The target is an ABC transporter Uup C-terminal domain-containing protein from Bacilli, and the sequence here may be one domain of it. Its site is mostly helical, with leucines and a methionine set among glutamines and glutamates. The binder is a nanobody. All structures and binding effects described here are computed, and none has been measured.

Target sequence: MNELQYENNLVLLGQLRDQLQRLEETDYMTAYYKGYSASGATLEEIKAELQMLEAQIHKLEEELDDFEW

Starting nanobody: QVQLQESGGGLVQAGGSLRLSCKASGIVSSIQMTTWYRQAPGKERELVALILRIGTTVTVDSVKGRFTISRDNVQNTVYLEMNNLKPEDTAVYYCNAEDKSGSDSYWGQGTQVTVSS

Predicted structure:
């Protein structure tokens, strides 16, 4: 991974974290309160999405930690 | 088991457009996330865009506004629409599917995209 890829991956990490936060703060809360999100997703479907995003974030964090300057 | 087949690559001039397809077959109901990666010669594979089962998408900033990921659930196909292509987009593009456990992943064979200046 070169310096440009490192910088791009930092931006990507922010994007993934923003999507995670959005799902937690809006979709999860709506599904918890109403039984489904605005997109029609159940709480269990949203939890699965959160797990997938968390896994991608963790993978990317490991790649960034392994970067050698 | 899931099998993925990419298609839609080719040679285009800069500023051109392509639409890549990732058709899934087998136990497609298990798929929770589909991701497009690309790998240029001498570079590490990089994430381009992903789409999750309920429709959440992420697209990397370097292609944001030019590439769009979408899915057709009738055809079991995930698309990458690529517009305003640049020589820097030249790579083999791979799709990857992950199931709900996150422990199994499936790769397509890749499709070449070549953008001439």
């Amino acid at each position: 991974m070169n310096e440009l890829q490192y910088e791009n991956n930092l931006v990507l990490l922010g994007q993934l974290r923003d999507q995670l936060q959005r799902l937690e703060e809006t979709d999860y809360m709506t599904a918890y309160y109403k039984g489904y999100s605005a997109s029609g997703a159940t709480l269990e479907e949203i939890k699965a999405e959160l797990q997938m995003l968390e896994a991608q974030i963790h993978k990317l964090e490991e790649e960034l930690d392994d970067f050698e300057w | 088991q899931v099998q993925l087949q990419e298609s839609g690559g080719g040679l285009v001039q800069a500023g051109g457009s392509l639409r890549l397809s990732c058709k899934a077959s087998g136990i497609v109901s298990s798929i929770q996330m589909t991701t497009w990666y690309r790998q240029a010669p001498g570079k590490e594979r990089e994430l381009v865009a992903l789409i999750l089962r309920i429709g959440t998408t992420v697209t990397v900033d370097s292609v944001k506004g030019r590439f769009t990921i979408s899915r057709d659930n009738v055809q079991n196909t995930v698309y990458l629409e690529m517009n305003n292509l640049k020589p820097e987009d030249t790579a083999v593009y791979y799709c990857n599917a992950e199931d709900k456990s996150g422990s199994d992943s499936y790769w397509g064979q890749g499709t070449q995209v070549t953008v001439s200046s």

Numbering runs sequentially along each chain and follows no antibody scheme. In the starting model, the binder's CDR2 supplies most of the interface, lying against target L16, Q19, A41, M52 and L53 and hydrogen bonding to E49 and Q15. CDR1 and CDR3 also meet target M52, while the framework reaches M1, V11, L12 and Q15. Each variant is made from, and compared with, the parent sequence, meaning the best design up to that point.

Variant 1 changes S to R at position 30 and I to L at position 54, and predicted affinity is higher. Binder residue 30, in CDR1, has no lasting contact in either form. In CDR2, L54 keeps the isoleucine's contacts with target A41 and E49 and adds E45 and I46. Leucine branches farther from the backbone, which may suit this patch, although neither substitution is tested alone. Binder L52 loses touch with target M52, and T56 loses its hydrogen bond to E49. Both substitutions carry forward.

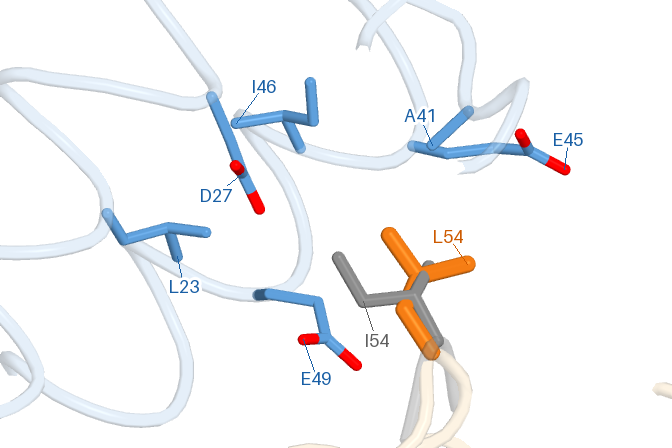
I to L at position 54, with the old side chain gray, the new one orange, and target residues including A41, E45, I46 and E49 blue. In every panel, a dashed line is a polar contact in that particular model; the text goes by what most predictions agree on, which may be fewer bonds.

With L to I at position 52 and D to G at position 99, variant 2 has much lower predicted affinity. In the parent sequence, binder L52 rests against target E49 and L53, while D99 only grazes M52. The variant cannot be placed reliably, so its contacts are unknown. Isoleucine may fit poorly here, or glycine may loosen CDR3.

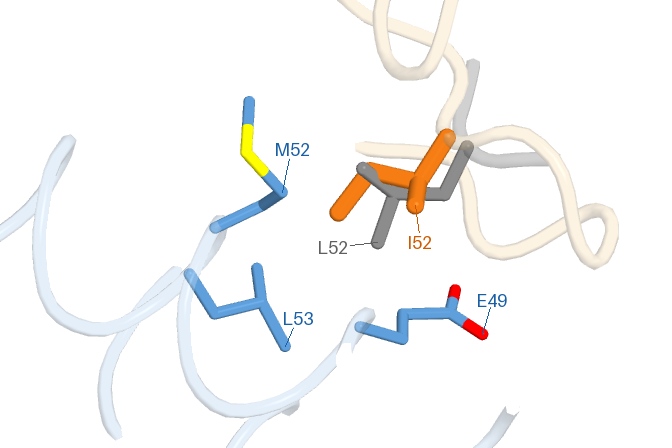
L to I at position 52, beside target E49, M52 and L53.

Variant 3 combines R to S at position 53, L to T at position 54, V to I at position 58 and K to R at position 100. Predicted affinity is far lower, and no dependable complex emerges. A small, polar threonine would probably cover less of target A41, E45 and I46 than leucine does, but the loss cannot be assigned to one substitution.

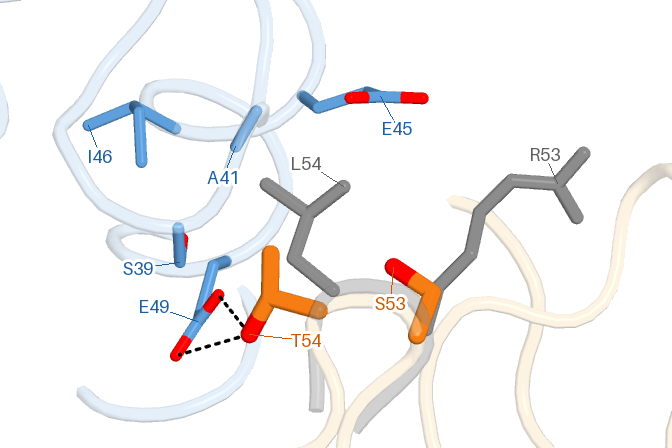
L to T at position 54 and R to S at position 53, near target A41, E45 and E49.

Variant 4 makes L to F at positions 52 and 54, T to F at position 59 and K to R at position 100, giving sharply lower predicted affinity. The parent's two leucines both lie against target E49, and its T59 backbone bonds to Q15. Three new aromatic rings might crowd this closely fitted loop, though the model is too uncertain to show it.

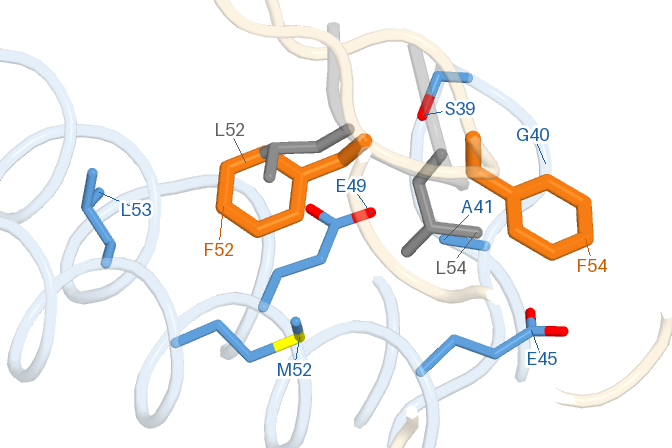
L to F at positions 52 and 54, with target A41, E45, E49, M52 and L53.

In variant 5, E to Y at position 98 and K to R at position 100 leave predicted affinity about the same. Binder Y98 still lies against target M52 but gives up the glutamate's salt bridge to K59, and R100 settles against A48. Binder Q32 gains contact with target A48 and a hydrogen bond to E49, L52 regains M52, and the binder's E44 leaves M1. Gains and losses may cancel. The parent sequence stays as it is.

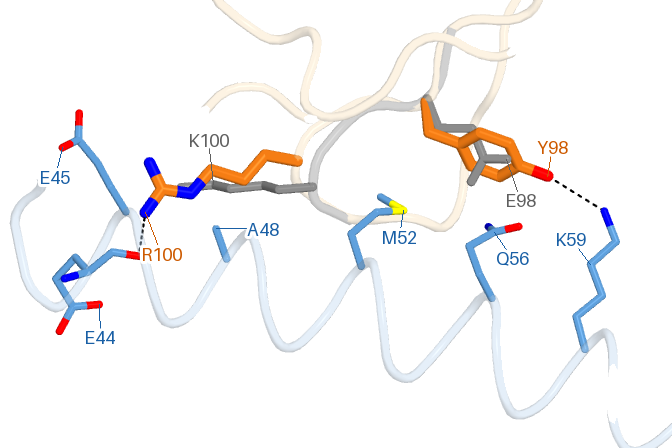
E to Y at position 98 and K to R at position 100, with target A48, M52 and K59.

Variant 6 carries L to F at position 54, T to D at position 56 and T to S at position 57, and its predicted affinity is lower. Where binder T56 lies against target Q19, D56 puts a negative charge near D27 and E49, which probably repel it. Binder F54 lacks the leucine's contact with target I46, and the R53 backbone loses its bond to E49. Position 57 only brushes target Q19 either way.

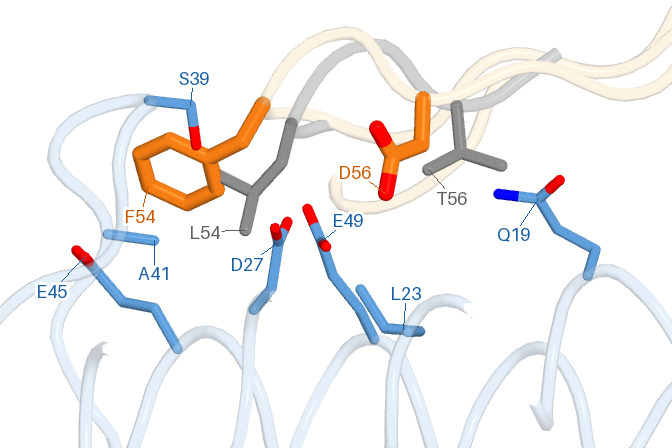
L to F at position 54 and T to D at position 56, near target Q19, D27, A41 and E49.

Variant 7 changes T to I at position 56, V to I at position 58 and E to Y at position 98. Predicted affinity comes out higher. Binder I56 keeps target Q19 and adds E49, while I58 extends from L16 to Q15 and Q19. The added hydrocarbon plausibly covers the carbon stems of these polar side chains. The contact changes at binder positions 32, 44, 52 and 98 repeat those of variant 5, where they bring no net gain, so the isoleucines are the likelier cause, though they are not isolated. All three substitutions join the parent sequence.

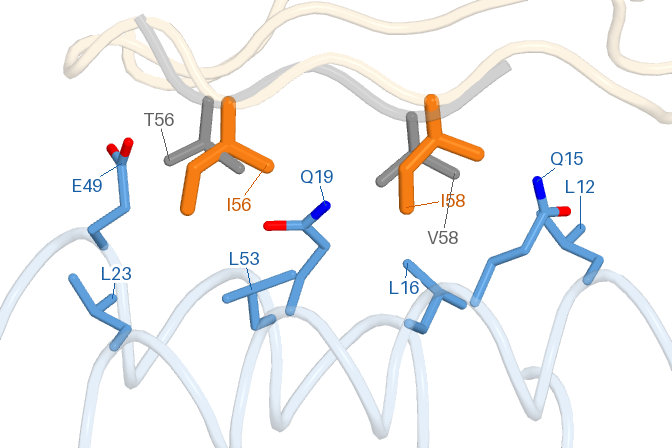
V to I at position 58 and T to I at position 56, with target Q15, L16, Q19 and E49.

For variant 8, with R to K at position 53 and L to Y at position 54, predicted affinity is much lower. Both parent residues bond to target E49 through their backbones. Lysine preserves the charge, so the bulkier tyrosine is a reasonable suspect for disturbing the loop, but there is no reliable structure to confirm this.

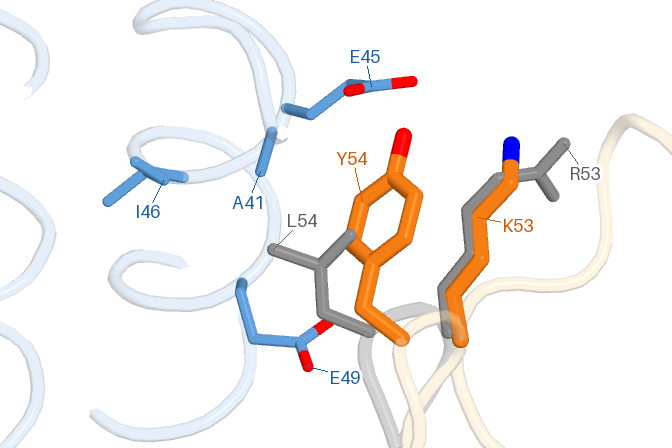
L to Y at position 54 and R to K at position 53, laid onto the parent's pose beside target A41, E45, I46 and E49.

Variant 9 brings together Q to F at position 32, I to M at position 56, D to Y at position 99 and G to V at position 102. Predicted affinity is far lower, and the binder shifts on the target. Binder F32 cannot make the glutamine's hydrogen bond to target E49, and M56 and L52 also lose that residue. Binder M33 moves from target M52 and Q56 to L12 and L16, V102 picks up Q56, K59 and L60, and Y99 finds no steady partner. The new contacts apparently do not make up for the looser hold around E49.

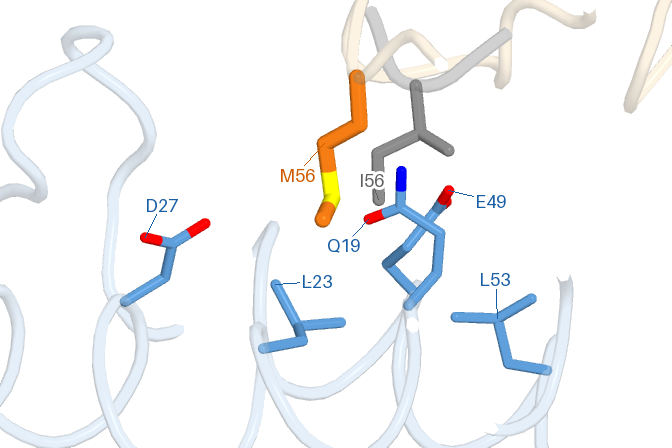
I to M at position 56, near target Q19, L23 and E49.

In variant 10, L to R at position 54 and K to E at position 100 give much lower predicted affinity, with no trustworthy placement. Arginine brings a long, charged side chain to where leucine fits against target A41 and I46. Binder K100 only skims the target, but reversing its charge may be unfavorable beside so acidic a helix.

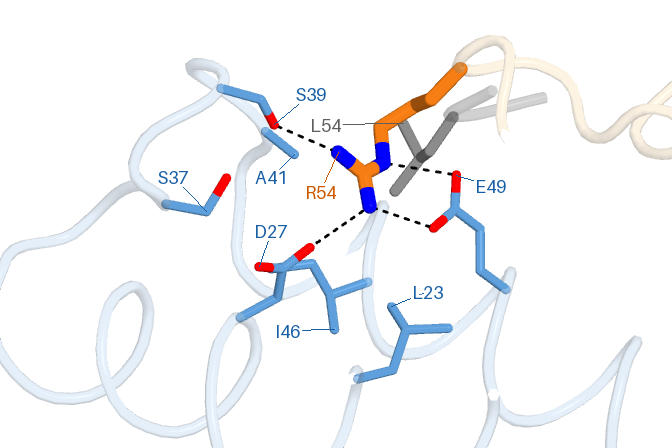
L to R at position 54, among target D27, A41, I46 and E49.

Variant 11 makes L to I at position 54 and I to T at position 56. Predicted affinity is far lower, and the binding geometry is unresolved. The substitutions may remove the packing of binder L54 against target E45 and I46 and of I56 against E49. Yet both restore residues of the starting design, which does form a modelled complex, so the contacts do not explain the size of the drop.

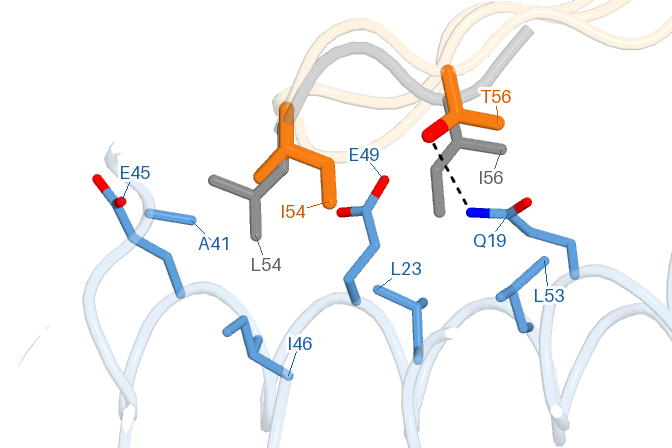
L to I at position 54 and I to T at position 56, with target Q19, E45, I46 and E49.

Variant 12 combines V to T at position 28, R to W at position 53, G to S at position 55 and K to R at position 100, and has higher predicted affinity. Binder W53 keeps the backbone bond to target E49 and both lies against and hydrogen bonds to E45, as a broad ring with an NH group can. Binder R100 and the existing R30 each form a salt bridge with target E44. Binder T28 has no lasting contact, and S55, like the glycine, only grazes E49. R100 makes no such bridge in variant 5, so its role seems to depend on its surroundings. The gain belongs to the set, and all four carry forward.

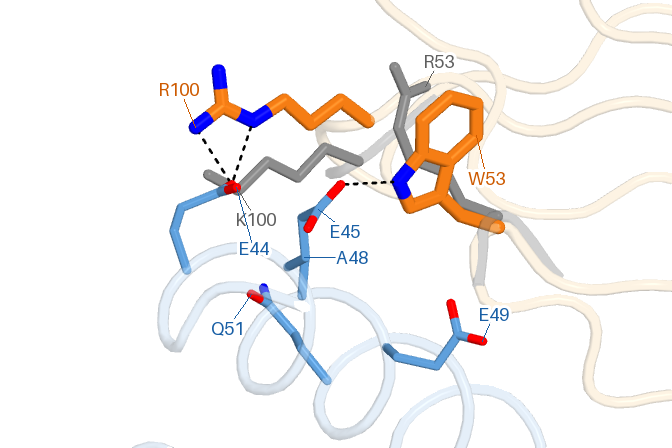
R to W at position 53 and K to R at position 100, with target E44, E45 and E49.

With L to G at position 54, T to I at position 59 and R to I at position 100, variant 13 has sharply lower predicted affinity. No credible complex is available to inspect. However, glycine has no side chain to replace the leucine's packing, and isoleucine cannot keep the arginine's salt bridge to target E44, so either loss could contribute.

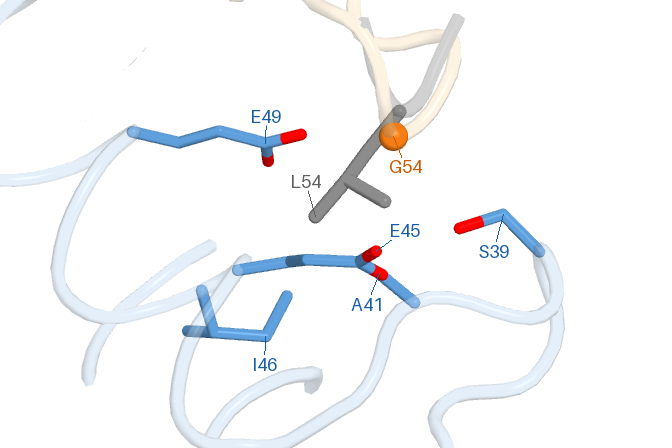
L to G at position 54, beside target A41, E45, I46 and E49.

Variant 14 changes W to N at position 53, L to H at position 54 and I to L at position 56. Its predicted affinity is much lower, and its position on the target is uncertain. The parent's three residues together cover target Q19, A41, E45, I46 and E49. Asparagine and histidine are more polar than the residues they replace and probably cover this surface less well.

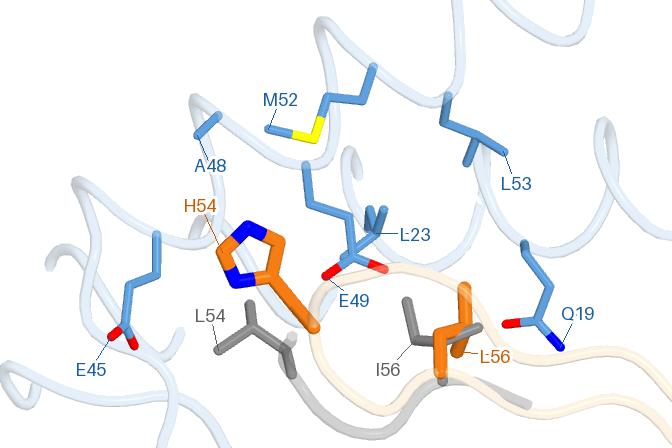
L to H at position 54 and I to L at position 56, near target Q19, E45 and E49.

Variant 15 carries R to Y at position 30, L to K at position 52 and I to M at position 58, and predicted affinity is far lower. Without a reliable model, the reasons are inferred from the parent. Tyrosine cannot form the salt bridge to target E44, lysine would put a charge against nonpolar M52 and L53, and methionine may fit less snugly over L16.

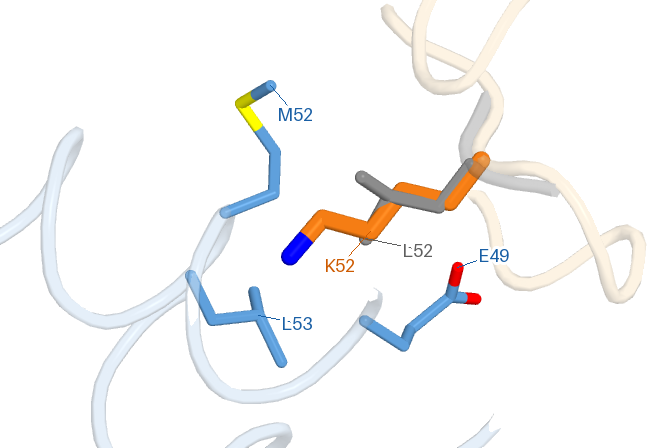
L to K at position 52, laid onto the parent's pose beside target E49, M52 and L53.

In variant 16, S to A at position 101 and D to E at position 104 leave predicted affinity essentially unchanged. Binder S101 only brushes target Q51, A101 has no steady contact, and position 104 has none in either form. Mild substitutions at the margin of the interface would be expected to matter little. Neither is kept.

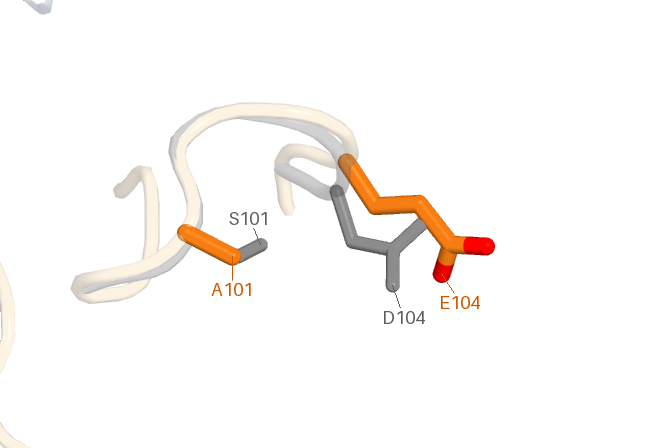
S to A at position 101 and D to E at position 104, with no target residue close enough to draw.

The best design is variant 12, with a confidently modelled interface and much higher predicted affinity than the start. It accumulates T28, R30, W53, L54, S55, I56, I58, Y98 and R100.

Final nanobody: QVQLQESGGGLVQAGGSLRLSCKASGITSRIQMTTWYRQAPGKERELVALILWLSITITVDSVKGRFTISRDNVQNTVYLEMNNLKPEDTAVYYCNAYDRSGSDSYWGQGTQVTVSS

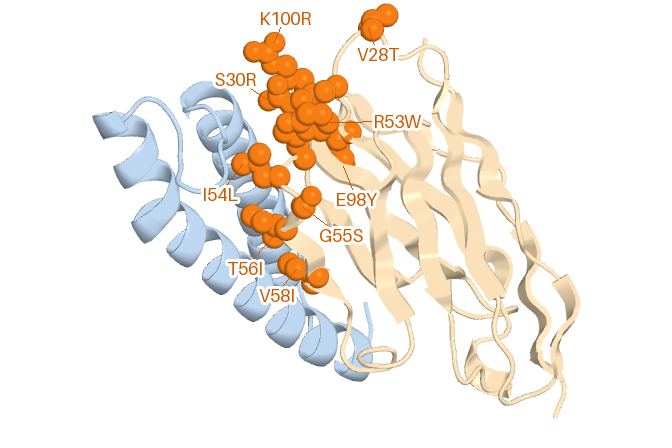
The whole final complex, with the target pale blue, the binder pale orange and side chains that differ from the start as orange spheres.

For this target, the predictions favor a largely hydrophobic CDR2 whose backbone bonds to target E49 from positions 53 and 54 and to Q15 from position 59. The preferred binder side chains are leucine at 52 against target M52 and L53, tryptophan at 53 against E45, leucine at 54 against A41 and I46, and isoleucines at 56 and 58 around Q19. Beside this core, binder Q32 hydrogen bonds to target E49 and joins M33 and Y98 around M52, while framework L47 covers L12. Arginines at binder positions 30 and 100 suit target E44.

The predictions argue against an acidic residue at binder position 56, near target D27 and E49, and against trading the hold on E49 for contacts elsewhere. Every variant that replaces binder L52 or L54 has lower predicted affinity, whether the replacement is aromatic, charged, small or even isoleucine. Each of those variants also carries other substitutions, so neither leucine is shown to be essential, but keeping both is the best supported choice.